# Substitutions in a minibinder against a streptococcal type VII secretion protein

The target is a type VII secretion protein from Streptococcus.

Target sequence: MKIITVGIKWREQIYDLKLPTQVSFKRVKELICESFSMMNQELPSHFDLQVTNKSIVFYDDDQIADFPLGNGDQLEIVGRKK

Starting binder: SDLFFAALALPKNFENPIDFMEFFIVSYYPFLQILKQKLKESGEVSEEEIEEFEKEYDEVFDEIEEEYDELLEERQ

Predicted starting complex, target first:
């Protein structure tokens, strides 16, 4: 799948987003940040993104397409607190 | 929505068309929500007309996916 549709949870809301899969995890986080900014949702500058319905852990240089992330999967934005 | 469309019309950060298309893909549904809200606020469009617009919007994505596939093939 070159493009998937996933749910992204942030502040008790779930947003449906399309994601390209032939990109790094770092690039996905940049795209999500830009997309949320368009919706007037400013994410923390250092947020994590966690897969909540599967046991998948991404590092920044991982390619999304190499992992079993697919349509209908769920992720959560986890911000850092100070 | 018209701010988002205006930004897409401007040639900023389009040195890499694949990067632009990636942003357009991820922003596809957020942009739909903004457009739906604008239509609702106008008071000129019924709920049924908004649902028809939403269906038509979803149908356009097949063309976007085809363009993206072509860009990926050209990158090789």
């Amino acid at each position: 799948m070159k493009i998937i549709t996933v749910g992204i949870k942030w502040r008790e809301q779930i947003y449906d987003l399309k994601l390209p899969t032939q990109v790094s995890f770092k690039r996905v986080k940049e795209l999500i940040c830009e997309s949320f900014s368009m919706m007037n949702q400013e994410l923390p500058s250092h947020f994590d993104l966690q897969v909540t319905n599967k046991s998948i852990v991404f590092y920044d240089d991982d390619q999304i397409a190499d992992f079993p992330l697919g349509n209908g999967d769920q992720l959560e934005i986890v911000g850092r607190k100070k | 929505s018209d701010l988002f469309f205006a930004a897409l019309a401007l040639p900023k950060n389009f040195e890499n068309p694949i990067d632009f298309m990636e942003f357009f893909i991820v922003s596809y549904y957020p942009f739909l929500q903004i457009l739906k809200q604008k239509l609702k606020e106008s008071g000129e469009v019924s709920e049924e007309e908004i649902e028809e617009f939403e269906k038509e919007y979803d149908e356009v994505f097949d063309e976007i996916e085809e363009e993206y596939d072509e860009l990926l093939e050209e990158r090789q």

All structures and outcomes are computed, not measured, with each effect inferred by comparing predicted interfaces.

Mutant 1. With Y29H, predicted affinity falls relative to the starting design, which remains the baseline. In the binder's second helix, Y29 lies against the target's strand residues D16, L17 and K18, whereas histidine only grazes D16. Binder D69 also loses its salt bridge to target K2, although E73 forms one. The smaller, more polar ring probably covers the strand too poorly.

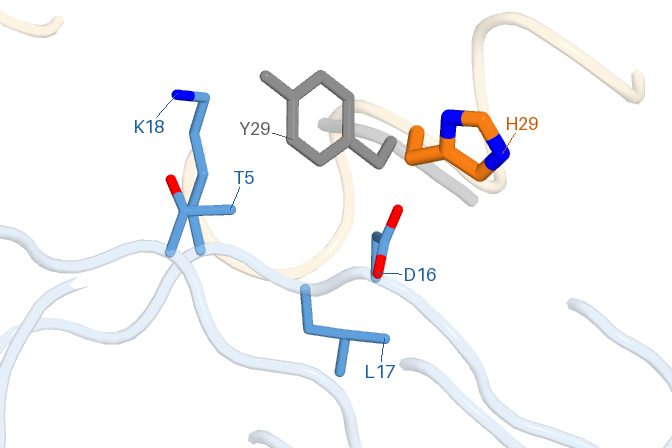
Y29H beside target D16, L17 and K18, with the old side chain in gray, the new one in orange and target residues in blue. Dashes in these pictures mark polar contacts in a single prediction; some don't hold up in repeat predictions, and the text doesn't count them.

Mutant 2. The combination of S27Q, F61Y and E65K is predicted to bind far worse and is dropped. In the baseline, S27 touches target M38, while F61 and E65, in the binder's third helix, rest on target I3, with F61 also reaching K18. A lysine at 65 might repel that target lysine, but the mutant has no reliable pose and no substitution can be singled out.

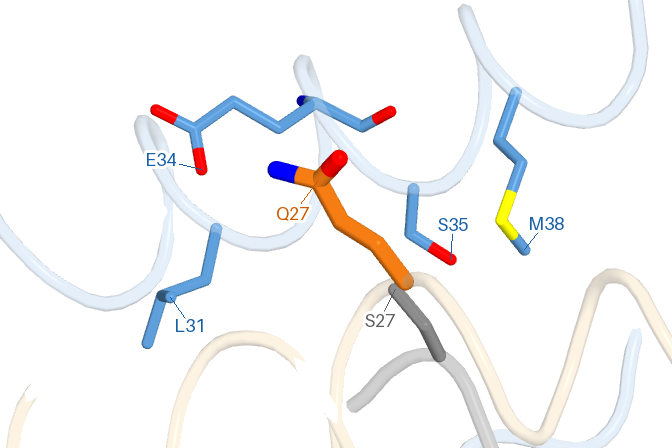
S27Q overlaid on the baseline pose, with target L31, E34, S35 and M38.

Mutant 3. Predicted affinity falls sharply with I25R, Y29E and F61Q. Binder I25 and F61 normally cover target I3 and K18, and Y29 covers the strand from D16 to K18. Replacing all three with charged or polar residues plausibly removes needed nonpolar surface, though the model cannot place this mutant with confidence. The baseline stands.

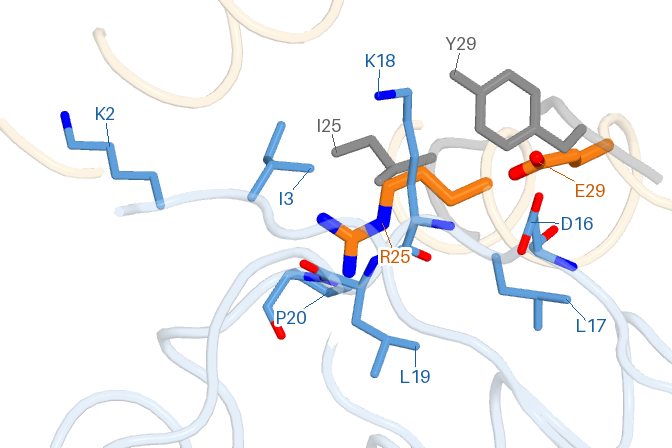
I25R and Y29E overlaid on the baseline pose, near target I3, D16, L17 and K18.

Mutant 4. S27V is predicted to be helpful and becomes the baseline. Serine at this second-helix position touches only target M38, while valine packs against E34, S35 and M38 on the target's helix. Its two methyl groups probably fill the space better than a small hydroxyl side chain does. Among other adjustments, binder K12 gains a salt bridge to target E34, and binder Y28 moves from target K18 to M38.

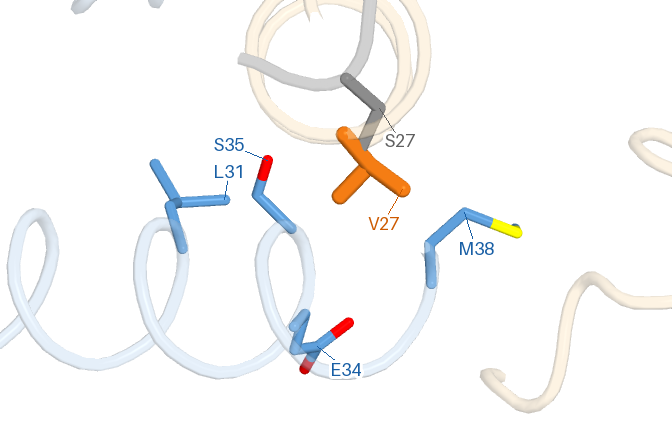
S27V with target L31, E34, S35 and M38.

Mutant 5. A9L leaves predicted affinity about the same and is not kept. Neither alanine nor leucine at this position in the binder's first helix makes lasting contact with the target, so the added bulk has no evident partner.

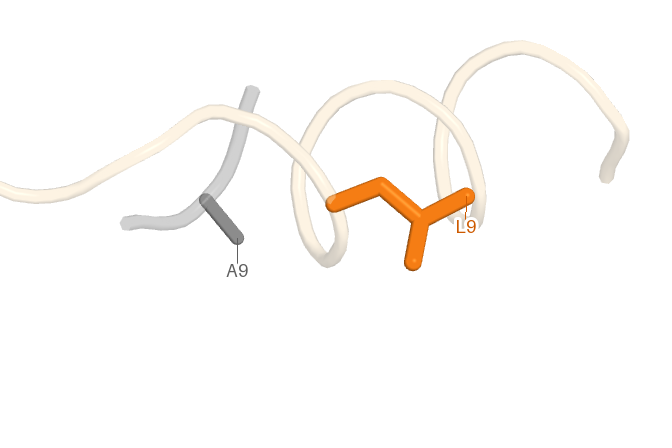
A9L, with the earlier binder overlaid on the new pose and no target residue close enough to draw.

Mutant 6. The E65H mutant is predicted to bind far worse, so the baseline holds. Binder E65 packs against target K18 and forms a salt bridge with it, whereas histidine, usually uncharged, touches I3 instead. Binder Y29 also loses contact with target D16 and L17. The loss of the charge pair and the looser hold on the strand may both contribute.

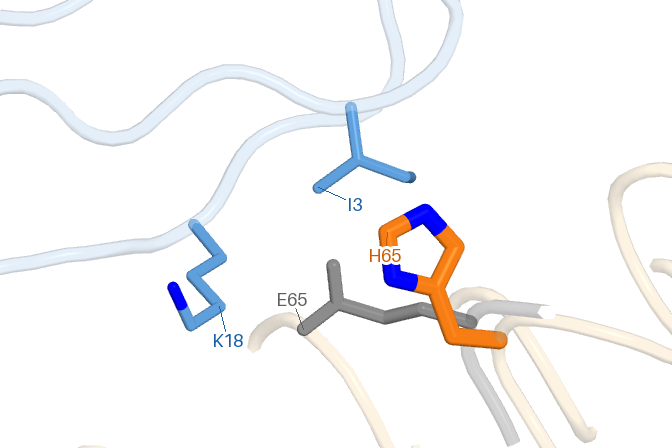
E65H with target I3 and K18.

Mutant 7. I25W is predicted to be very harmful and is discarded. Isoleucine in the binder's second helix contacts both target I3 and K18, but tryptophan retains only I3. Binder E65 also loses its packing and salt bridge with K18, and a new bridge from binder D69 to target K2 does not compensate. The large indole ring apparently disrupts the arrangement around K18.

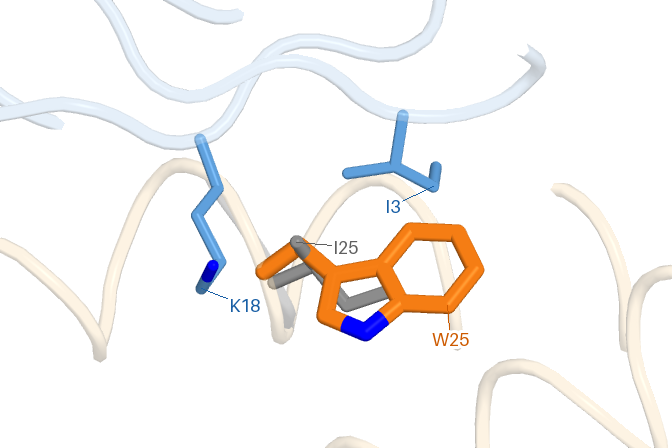
I25W with target I3 and K18.

Mutant 8. Together, E22K, V26N and F31L cause a large fall in predicted affinity and are not retained. In the baseline, binder E22 pairs with target R27, V26 sits against target L19, P20 and L31, and F31 touches target M38. Reversing a charge beside arginine and putting a polar amide into a nonpolar patch are both plausible causes. No dependable pose emerges to distinguish them.

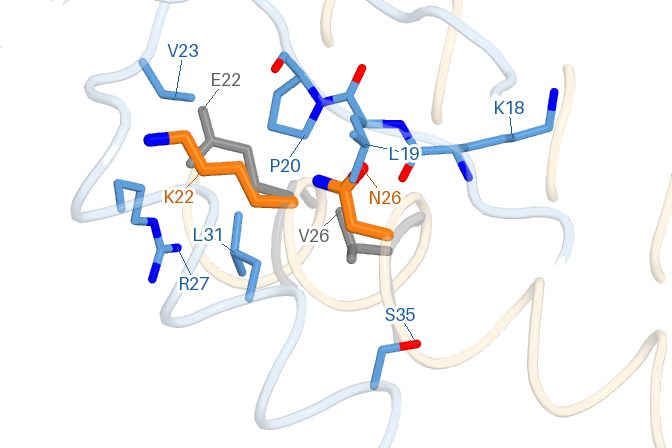
V26N and E22K overlaid on the baseline pose, near target L19, P20, R27 and L31.

Mutant 9. F23V, I34M and E73L are predicted to be harmless as a set, and the baseline stays. Valine at 23 only brushes target R27, L31 and E34, where phenylalanine packs on E34. Methionine at 34 keeps target M39 but loses Y15, and leucine at 73 gives up the salt bridge to target K2. Either these contacts matter little or gains elsewhere, such as binder E22 meeting target L31, offset them.

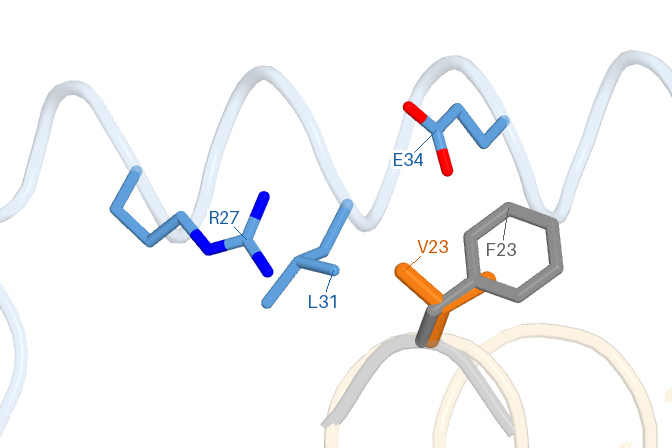
F23V with target R27, L31 and E34.

Mutant 10. Predicted affinity is essentially unchanged by Y29W, which is not adopted. Tryptophan loses tyrosine's contact with target D16 but still lies against L17 and K18, both of which histidine loses. This suggests that the position needs a ring large enough to cover the strand, and that the tyrosine hydroxyl is dispensable.

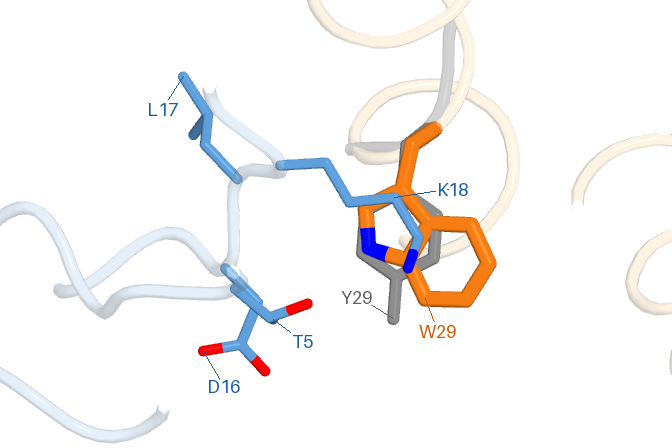
Y29W with target T5, D16, L17 and K18.

Mutant 11. D19A is predicted to bind about as well as the baseline, which is retained. Alanine cannot form aspartate's salt bridge to target R27, but the backbone hydrogen bond to that arginine survives. The side-chain charge seems to add little, perhaps because binder E22 also pairs with R27.

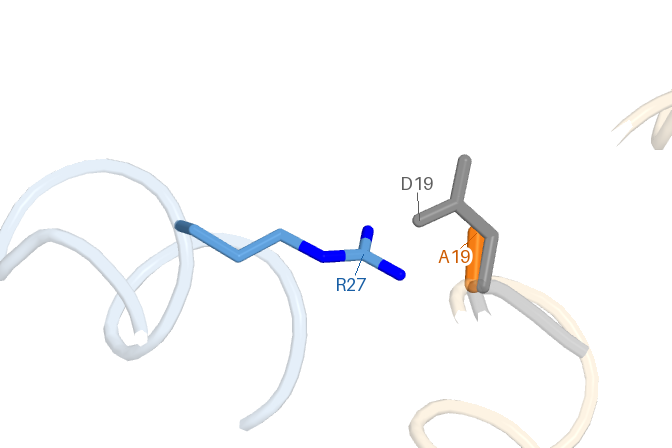
D19A with target R27.

Mutant 12. With P30L, I34L and R75H, predicted affinity rises, and all three enter the baseline. Proline at 30 touches target L17 and M39, whereas leucine reaches Y15, I32, S35 and F36, between the target's strand and helix. Leucine at 34 keeps Y15 and M39 and adds F36. Histidine at 75 loses arginine's faint contact with target Q22, and binder E22 loses its bridge to target R27. Fuller hydrophobic packing is the likely benefit, and removing a proline may also regularize the binder's second helix, but no substitution is tested alone.

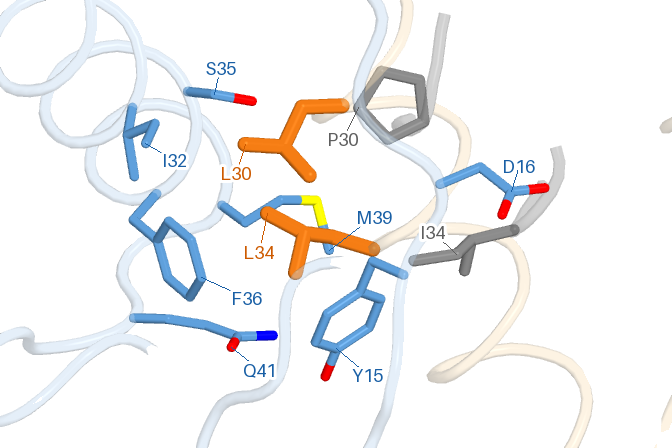
P30L and I34L with target Y15, I32, S35, F36 and M39.

Mutant 13. F4L, A6K and E67I have no appreciable effect on predicted affinity and are not carried forward. Positions 4 and 6 lie in a binder loop and 67 in its third helix. None engages the target steadily before or after substitution, which fits the neutral result.

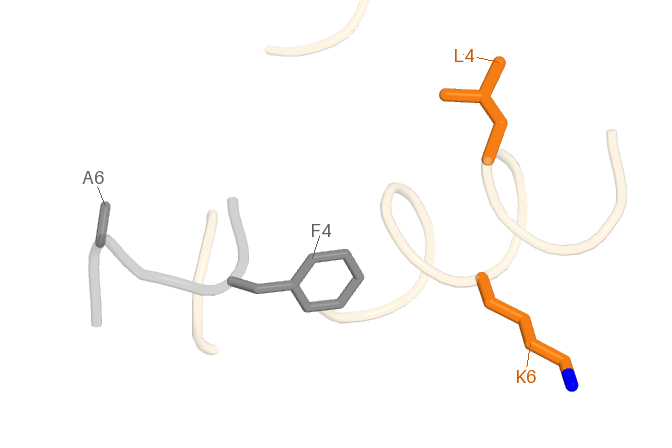
A6K and F4L, with the earlier binder overlaid on the new pose and no target residue close enough to draw.

Mutant 14. The set P11A, F31H and Q33H is predicted to be harmless, leaving the baseline in place. Binder position 11 stays off the interface. Histidine at 31 keeps target M39 but loses M38 and a backbone hydrogen bond to S35. Histidine at 33 still touches target Y15 and trades glutamine's hydrogen bond to the D16 backbone for one to Q13. This exchange, along with renewed bonds to target R27, may balance the lost packing.

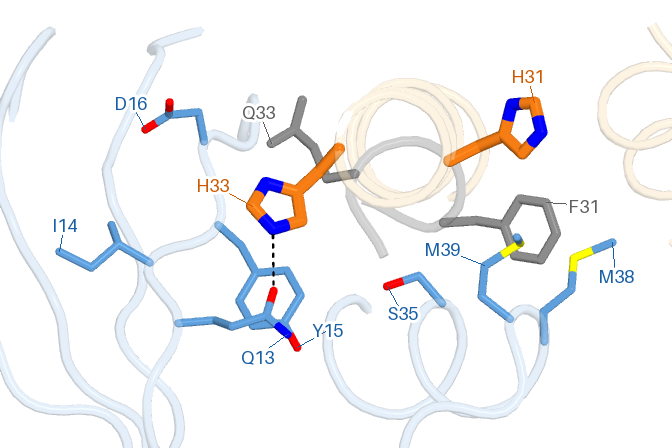
Q33H and F31H with target Q13, Y15, D16, S35, M38 and M39.

Mutant 15. E73L, now on its own, is predicted to bind much like the baseline and is not kept. Near the end of the binder's third helix, glutamate forms a salt bridge with target K2, which leucine merely skims. This peripheral charge pair appears expendable, possibly because water competes for both partners.

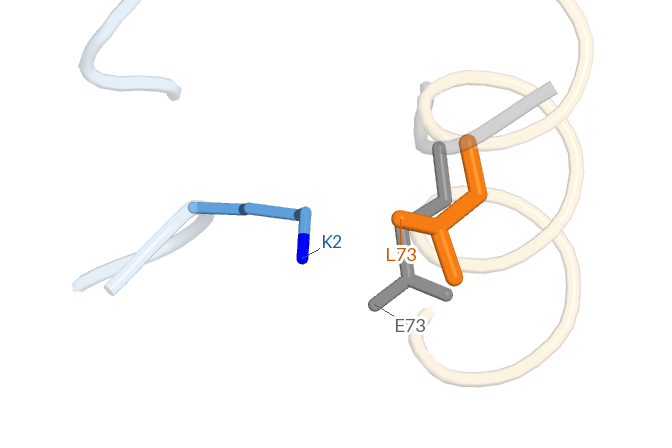
E73L with target K2.

Mutant 16. Predicted affinity holds steady with A6K, I18E and D62K, and the baseline is unchanged. All three alter charge, in the binder's loop, second helix and third helix respectively, but none has a steady partner on the target. Binder D19 regains a backbone hydrogen bond to target R27 without evident benefit.

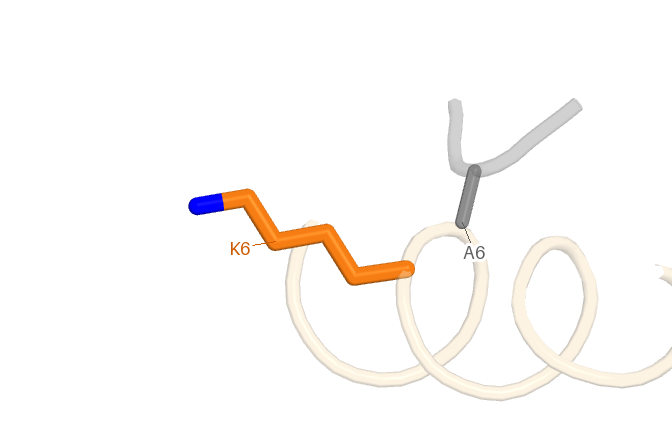
A6K, with the earlier binder overlaid on the new pose and no target residue close enough to draw.

Mutant 17. E65D, Y68F and L72H, all in the binder's third helix, are predicted to be strongly harmful and are dropped. Aspartate keeps glutamate's contacts with target I3 and K18, including the salt bridge. Position 68 moves from target I3 to P20, and position 72 from K2 to M1. The helix may sit less well against the target's N-terminus, but these modest changes do not clearly explain so large a loss.

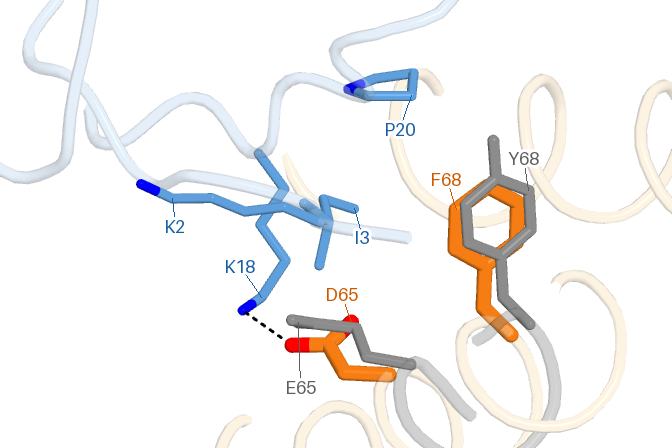
E65D and Y68F with target K2, I3, K18 and P20.

Mutant 18. Y28L makes little difference to predicted affinity, so tyrosine stays. In the binder's second helix, Y28 touches target M38, whereas leucine has no consistent contact. That interaction therefore seems to contribute little.

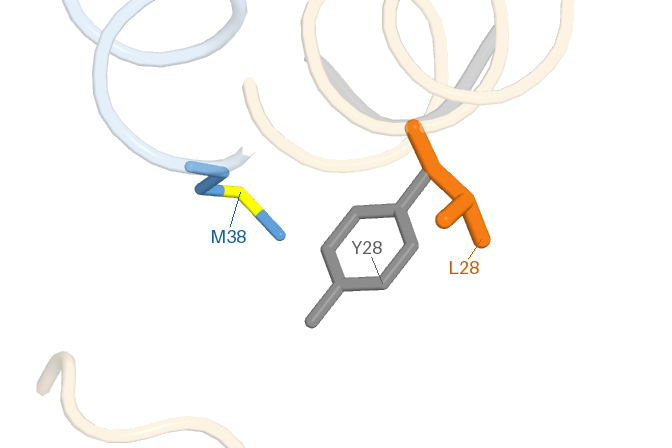
Y28L with target M38.

Mutant 19. The mutant carrying I25M, L30V and Y68M is predicted to bind far worse and is set aside. Methionine at 25 adds target L19 and P20 to I3 and K18, while methionine at 68 leaves I3 for M1. Valine at 30 touches target S35 and M39 but loses leucine's contacts with Y15, I32 and F36. The pose shifts, and binder F23 and V27 lose target L31. The shorter side chain at 30 is a plausible cause, though its effect is not isolated.

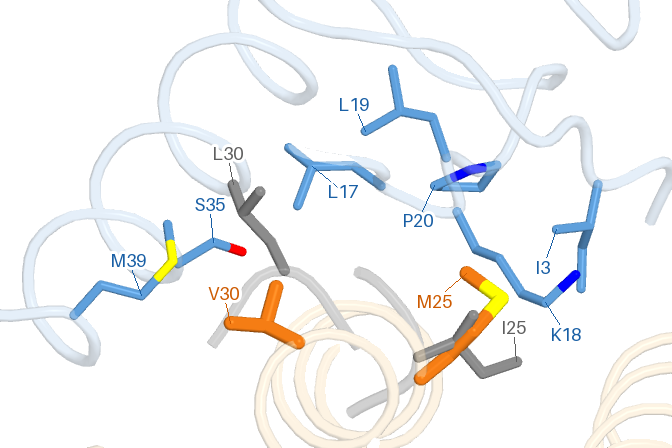
L30V and I25M with target I3, K18, L19, P20, S35 and M39.

The best design overall is mutant 12, which carries S27V, P30L, I34L and R75H. It is predicted to bind better than the starting design, and its interface is modelled with confidence.

Final binder: SDLFFAALALPKNFENPIDFMEFFIVVYYLFLQLLKQKLKESGEVSEEEIEEFEKEYDEVFDEIEEEYDELLEEHQ

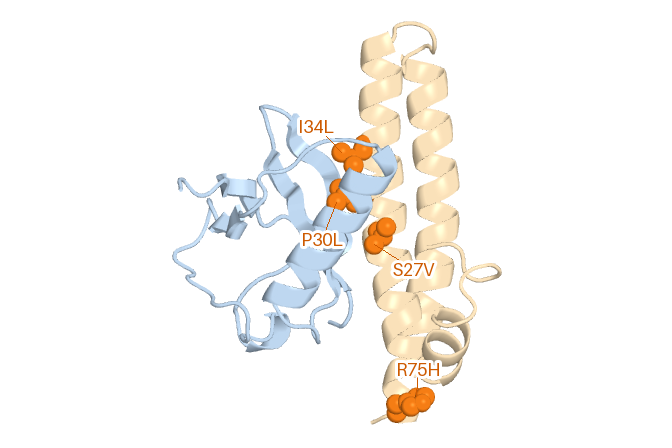
The final complex, with the target in pale blue, the binder in pale orange and side chains that differ from the start as orange spheres.

For this target, the predictions favor a binder whose second helix lays nonpolar side chains along the target's helix and neighboring strand. Valine at binder position 27 meets target L31, E34 and S35, with V26 beside it on P20 and L31. Leucines at 30 and 34, favored as part of a combination, cover target Y15, I32, F36 and M39 between them. Around target I3 and K18, the preferred binder residues are isoleucine at 25, a large aromatic at 29 and glutamate at 65. The binder's salt bridges from D19 and E73, and its Y28 contact, appear optional, and the substitutions tried away from the interface bring no gain.

The predictions argue against tryptophan at binder position 25 and histidine at 29 or 65. With less certainty, because the evidence comes from combined substitutions, they also disfavor charged or polar residues at 25 and 26, a shorter side chain at 30, and replacing Y68 where it rests on target I3.